# A minibinder against a DUF4158 domain-containing protein

The target is a DUF4158 domain-containing protein from Actinomycetes, possibly a single domain of it.

Target sequence: MHIDELVEHWTILDEERDLIAGKRDATRLGFAILLKFYTQHGRFPRGRSEPPEDVVEHVAKQVRVPASELGFYEWSGSTIEYHRSQMSRTMTTSTPASWR

Its site combines a hydrophobic patch (Phe31, Leu34, Leu35, Tyr38, Phe44) with acidic Glu15 and Glu16 and basic Lys23, Arg43 and Arg46. The binder has 65 residues and meets the site mainly through helices 1 and 2.

Starting binder: SNLSEEEEEEALQAEMDFQLITPGAAEAESPEDARNFLNYLLRVAGGKMSPKMVRRIRAVIAALS

In silico complex, binder last:
Amino acid sequence: MHIDELVEHWTILDEERDLIAGKRDATRLGFAILLKFYTQHGRFPRGRSEPPEDVVEHVAKQVRVPASELGFYEWSGSTIEYHRSQMSRTMTTSTPASWR
Amino acid sequence: SNLSEEEEEEALQAEMDFQLITPGAAEAESPEDARNFLNYLLRVAGGKMSPKMVRRIRAVIAALS
């Protein structure tokens, strides 16, 4: 991706920094990527591999978290098929366990 | 069928998005932070959302009030 596109579309804005401020490590990096991806596409990524590597590196530098931490972030996209499979066998309407 | 493959994929994407929005809001340190996150998404990406997604996000915001 061109550097102008990285700067224009993938720079974390001050208001967005406020949204990220309470998060750490893998959660901070993963949340920041999800946030910026959504603002660009109007949807979340389908999985960890959809955001380009240079985007991940650009965001990682800005939140001061190593890009490798993304591997530890739980993606609902990677768990949706699991949850749908479980929900078809059970009559649950609740959100995932992260609702606490 | 009543739904094309594209329409089925869009419906799955919308449900996946809503499940990610819900954990993102729950990872917020307060209901106020969760509301701020959701309101931000509506402001900057609302034009890219389906009307159904907008209504769902607003319902979550109301529930956090």

All structures and effects on binding here are computed, not measured. Each variant is built on and compared with the reference, the best design so far.

## The hydrophobic patch and its borders

Variant p.Glu9Asp + p.Ala26Gln + p.Leu41Asp. Predicted outcome: a large loss of affinity. In the reference, binder Glu9 pairs with target Arg46, binder Leu41 rests on target Tyr38, and binder Ala26 has no stable partner. The variant cannot be placed reliably. Burying a carboxylate against an aromatic ring is a plausible cause, though that edit is not isolated. The reference stands.

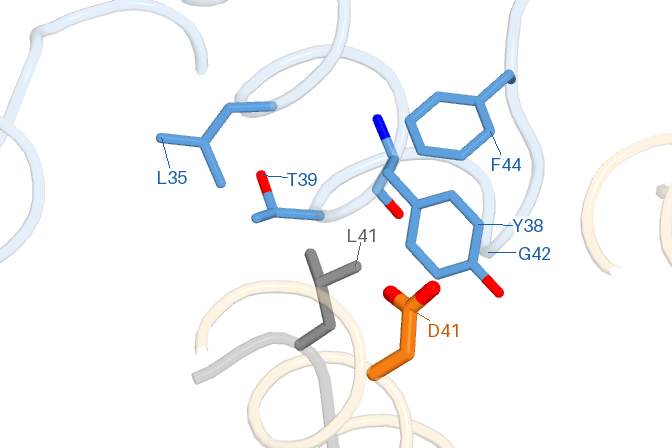
Binder p.Leu41Asp overlaid on the earlier pose near target Tyr38, with the old side chain gray, the new one orange and target residues blue. The close-ups each come from a single predicted structure, whose polar contacts are dashed; the discussion ignores those that don't recur across predictions.

In the model, p.Gly24Leu seems to enhance affinity greatly. Binder Gly24 only grazes target Phe31, whereas leucine nestles against target Phe31, Leu34 and Phe44. It probably fills a hydrophobic space that glycine leaves empty. This variant becomes the reference.

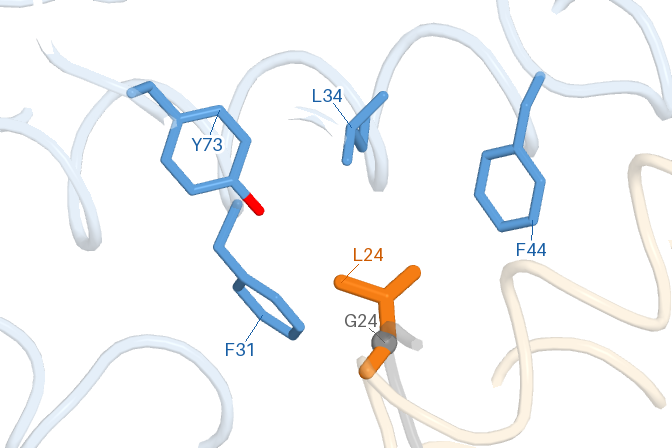
Binder p.Gly24Leu beside target Phe31, Leu34 and Phe44.

When introduced into this binder, p.Leu12Val + p.Lys48Ala + p.Met53Gln is predicted to impair binding severely. The pose shifts, and binder residue 12 trades target Met87 for Trp99. Binder Ala48 cannot make lysine's hydrogen bonds to the backbone of target Thr39 and Gln40, and only brushes target Gly42. Binder residue 53 stays marginal. The shorter side chains at 12 and 48 may be responsible, and nothing is kept.

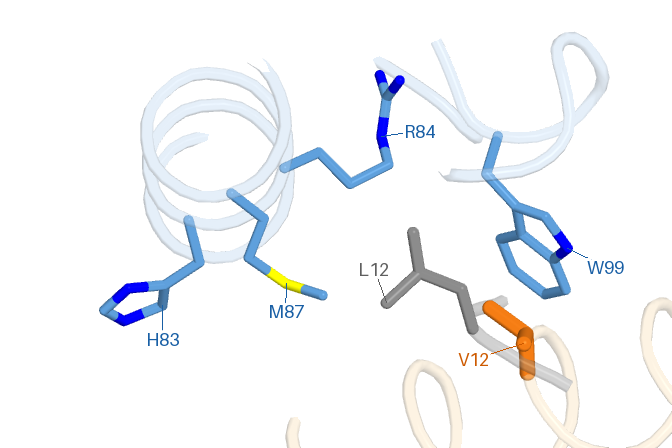
Binder p.Leu12Val near target Met87 and Trp99.

## Around target Lys23 and Glu15

When you put p.Asp17Asn + p.Glu27Tyr + p.Ala45Thr into the binder, predicted affinity falls sharply. Binder Asn17 loses aspartate's hold on target Arg43 and Phe44, including a backbone hydrogen bond. Binder residue 27 exchanges its salt bridge with target Lys23 for packing around target Phe31 and Tyr73, while binder residue 45 moves from target Tyr38 to Thr39. The shifted pose's new contacts apparently fail to compensate, and the edits are dropped.

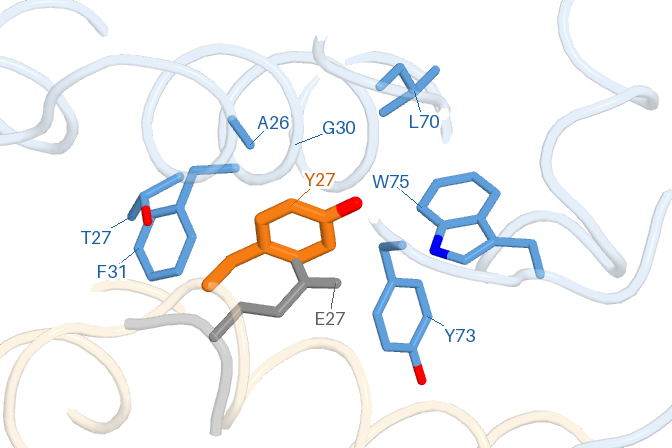
Binder p.Glu27Tyr near target Phe31 and Tyr73, with the old binder overlaid on the new pose.

Variant p.Glu27Ile + p.Asn36Ile. Predicted outcome: a large loss of affinity. Binder Ile27 also leaves target Lys23 for Gly30, Phe31, Leu34 and Tyr73, and binder Ile36 settles on target Leu19. The pose is different, suggesting that a hydrophobic residue at 27 draws helix 1 out of position. The reference is unchanged.

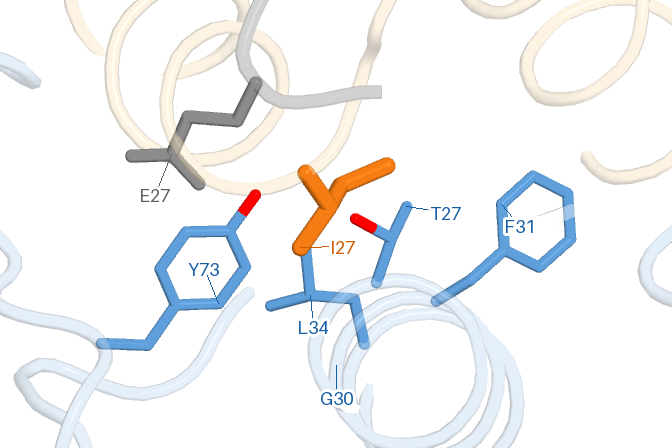
Binder p.Glu27Ile near target Phe31, Leu34 and Tyr73, with the old binder overlaid on the new pose.

In the prediction, p.Glu27Asp + p.Val44Lys + p.Val54Arg seems to enhance affinity. Binder Asp27 keeps the bridge to target Lys23 with a shorter side chain, binder Lys44 lies on target Thr39 as valine does, and binder residue 54 remains without a stable partner. The pose shifts and binder Leu12 leaves target Met87. These contacts do not explain the gain. All three edits enter the reference.

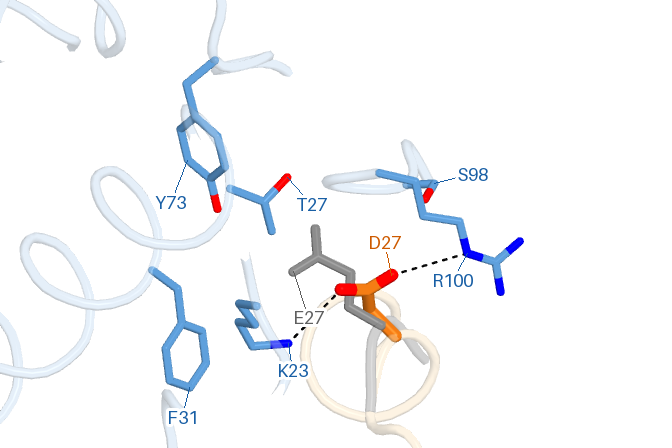
Binder p.Glu27Asp near target Lys23, Thr27 and Phe31.

Introduced together, p.Asp27Gln + p.Tyr40Val + p.Arg43Lys strongly impairs modelled binding. Neutral binder Gln27 cannot form the salt bridge with target Lys23. Binder Val40 reaches only target Leu19, losing tyrosine's packing on target Glu15, Glu16 and Leu35 and its hydrogen bond to Glu16. Binder Lys43 preserves the bridge to target Glu15, so the other edits are likelier causes. None is kept.

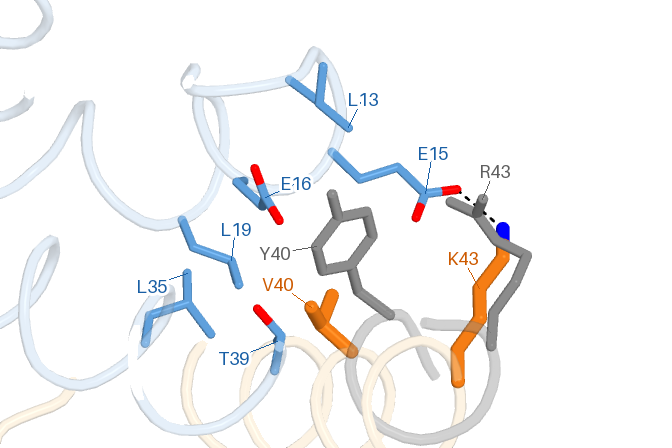
Binder p.Tyr40Val + p.Arg43Lys near target Glu15, Glu16 and Leu19.

## The binder's loops

When you put p.Glu29Lys into the binder, predicted affinity holds about level. Either side chain merely skims target Gly22, so charge here seems to matter little. Binder Lys48 loses its hydrogen bond to the target Gln40 backbone without evident cost. The reference keeps glutamate.

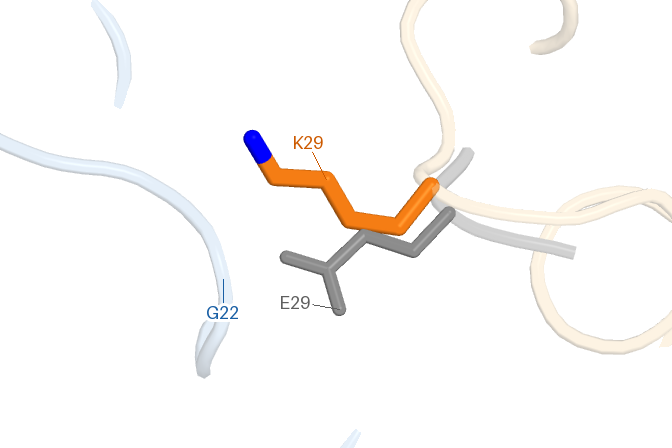
Binder p.Glu29Lys beside target Gly22.

Variant p.Met49Phe. Predicted outcome: a large loss of affinity. Both side chains lean on target Tyr38, but the pose shifts and binder Lys48 loses contacts with target Thr39 and Gln40, while helix 1 gains packing on target Ile80 and Met87. The rigid ring may fit less well than flexible methionine, which stays.

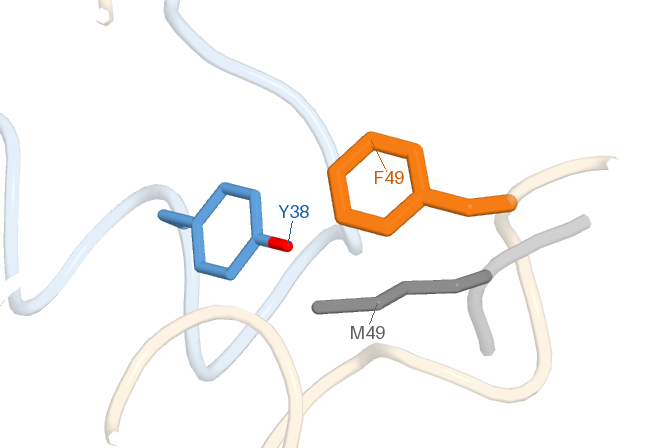
Binder p.Met49Phe beside target Tyr38.

## The central faces of helices 1 and 2

As modelled, p.Leu20Trp + p.Leu24Gln seems to diminish affinity greatly. Binder Trp20 adds contacts with target Phe31 and Ser76 and a hydrogen bond to target Tyr73. However, binder Gln24 loses target Leu34 and Phe44, and binder Phe37 slips off target Leu35. Extra bulk at 20 or polarity at 24 may disturb the fit. Both leucines stay.

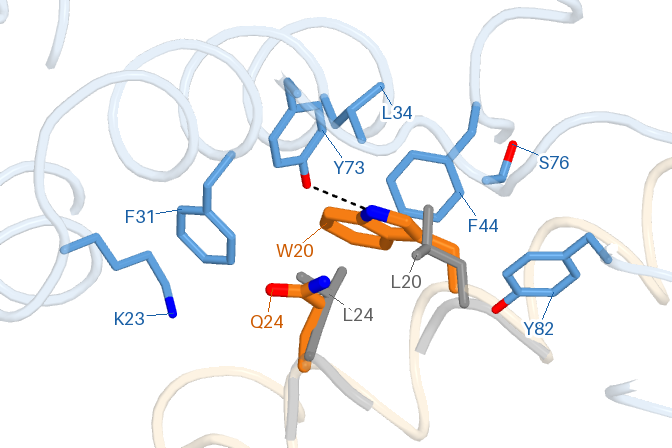
Binder p.Leu20Trp + p.Leu24Gln near target Phe31, Phe44 and Tyr73, with the old binder overlaid on the new pose.

When introduced into this binder, p.Leu24Ile + p.Phe37Met is expected to impair binding severely. In a shifted pose, both residues retain only target Phe31, giving up target Leu34, Phe44 and Leu35 between them. The replacements are still hydrophobic, so shape and reach appear to matter too. Neither is kept.

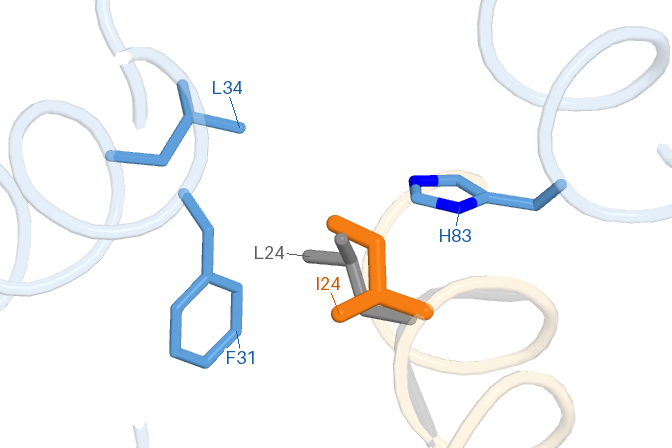
Binder p.Leu24Ile near target Phe31 and Leu34, with the old binder overlaid on the new pose.

When you put p.Ala26Glu + p.Tyr40Arg + p.Lys44Leu into the binder, computed affinity falls steeply. Binder Arg40 retains only target Glu15 from tyrosine's broad footprint. Binder Leu44 still meets target Thr39, and binder Glu26 just grazes target Trp99. A charge may suit the surface at target Leu19 and Leu35 poorly, though that edit is not tested alone. The reference stands.

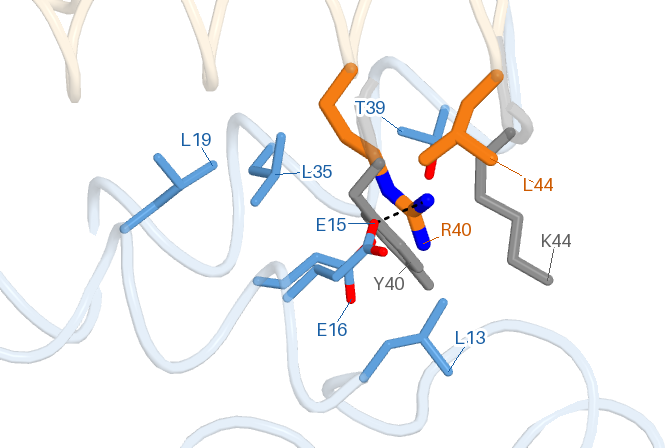
Binder p.Tyr40Arg + p.Lys44Leu near target Glu15, Leu19 and Thr39.

Variant p.Gln19Leu + p.Leu41Glu. Predicted outcome: a large loss of affinity. No dependable pose emerges. Binder Gln19 has only a glancing contact with target Gly77, so suspicion again falls on an acid replacing binder Leu41 against target Tyr38. Both edits are dropped.

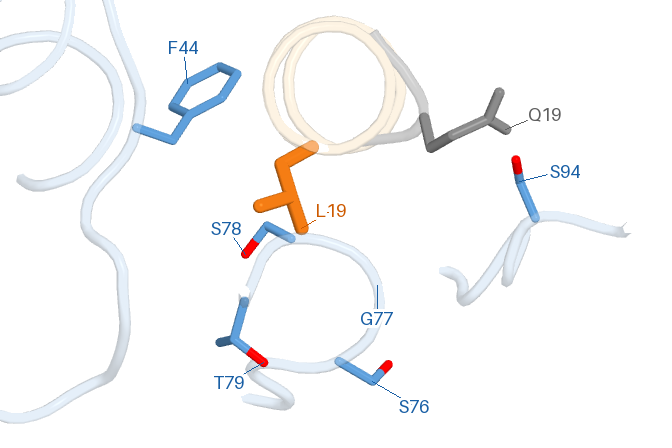
Binder p.Gln19Leu overlaid on the earlier pose near target Ser76 and Gly77.

## The rim and outer surface

In the model, p.Gln13Arg + p.Asp33Gln seems to enhance affinity. Binder Asp33 has no stable partner, but glutamine lies against target Leu19 and hydrogen-bonds to the backbone of target Asp18, Leu19 and Ala21. Binder residue 13 goes from packing on target Arg43 to holding a like charge near target Arg43 and Arg46. The new amide is thus the likelier source of the gain, though it is not isolated. Binder Asp27 also gains a backbone hydrogen bond with target Lys23, while binder Lys48 loses its hydrogen bonds. Both edits enter the reference.

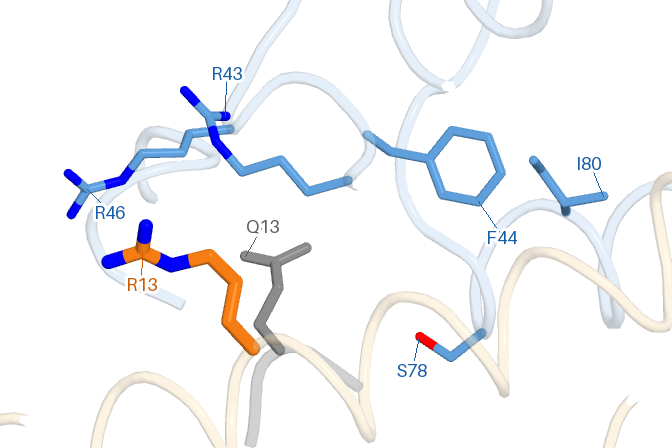
Binder p.Gln13Arg near target Arg43 and Arg46.

When introduced into this binder, p.Glu5Pro + p.Lys52Arg + p.Ala62Glu has essentially no effect on predicted binding. None of these positions engages the target consistently, before or after, which probably explains the tolerance. The edits are not carried forward.

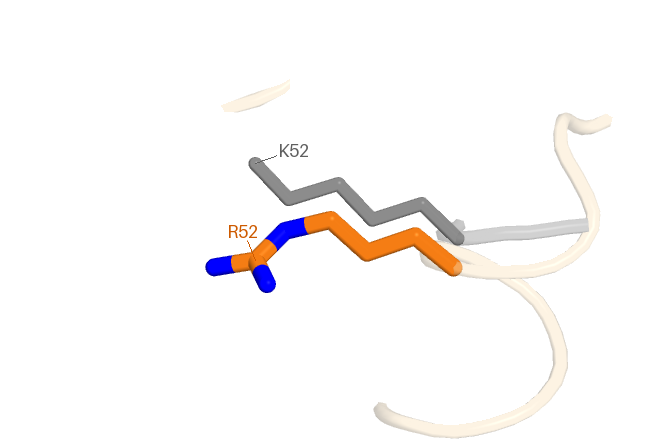
Binder p.Lys52Arg, with no target residue close enough to draw.

When you put p.Pro23Ser + p.Tyr40Leu into the binder, predicted affinity roughly holds. Binder residue 23 leaves target Ile80, binder Leu40 keeps only the packing on target Glu15 and Glu16, and binder Asp27 releases target Lys23. The shifted pose may compensate: binder Ile21, Phe37 and Lys44 gain contacts with target Tyr38, Leu19 and Glu15, respectively. The reference stands.

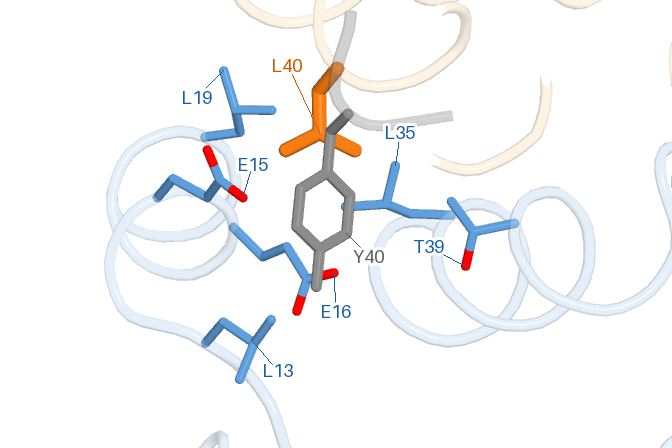
Binder p.Tyr40Leu near target Glu15, Glu16 and Leu19.

## The whole interface

The best design carries p.Gln13Arg + p.Gly24Leu + p.Glu27Asp + p.Asp33Gln + p.Val44Lys + p.Val54Arg. It is predicted to bind far better than the start, with a confidently modelled interface.

Final binder: SNLSEEEEEEALRAEMDFQLITPLAADAESPEQARNFLNYLLRKAGGKMSPKMRRRIRAVIAALS

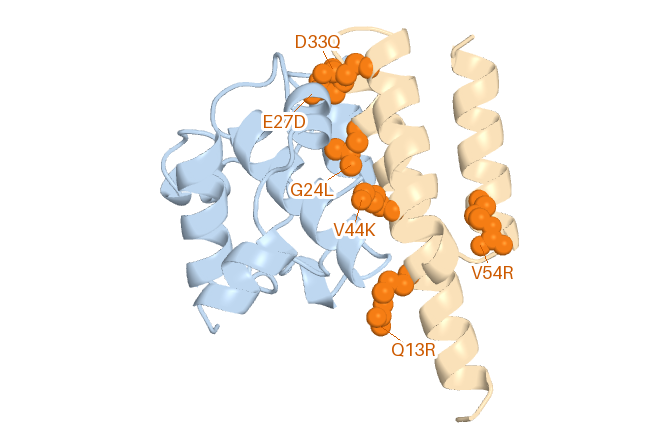
The final complex, with the target pale blue, the binder pale orange and side chains that differ from the start as orange spheres.

The predictions favor closely fitted hydrophobic side chains over the target's central patch. Binder Leu24 has the clearest support, with binder Leu20, Ile21 and Phe37 alongside it and binder Leu41 and Met49 on target Tyr38.

Around this core, the favored design places binder Asp17 at the target Phe44 backbone, binder Gln33 at the backbone around target Leu19, and binder Arg43 at target Glu15. It also keeps an acid at binder position 27 and tyrosine at 40, although one shifted pose tolerates both leucine at 40 and loss of the bridge to target Lys23.

The predictions disfavor phenylalanine at binder position 49. From combined edits, they also argue against acids at 41, hydrophobic residues at 27, valine or arginine at 40, and glutamine or isoleucine at 24.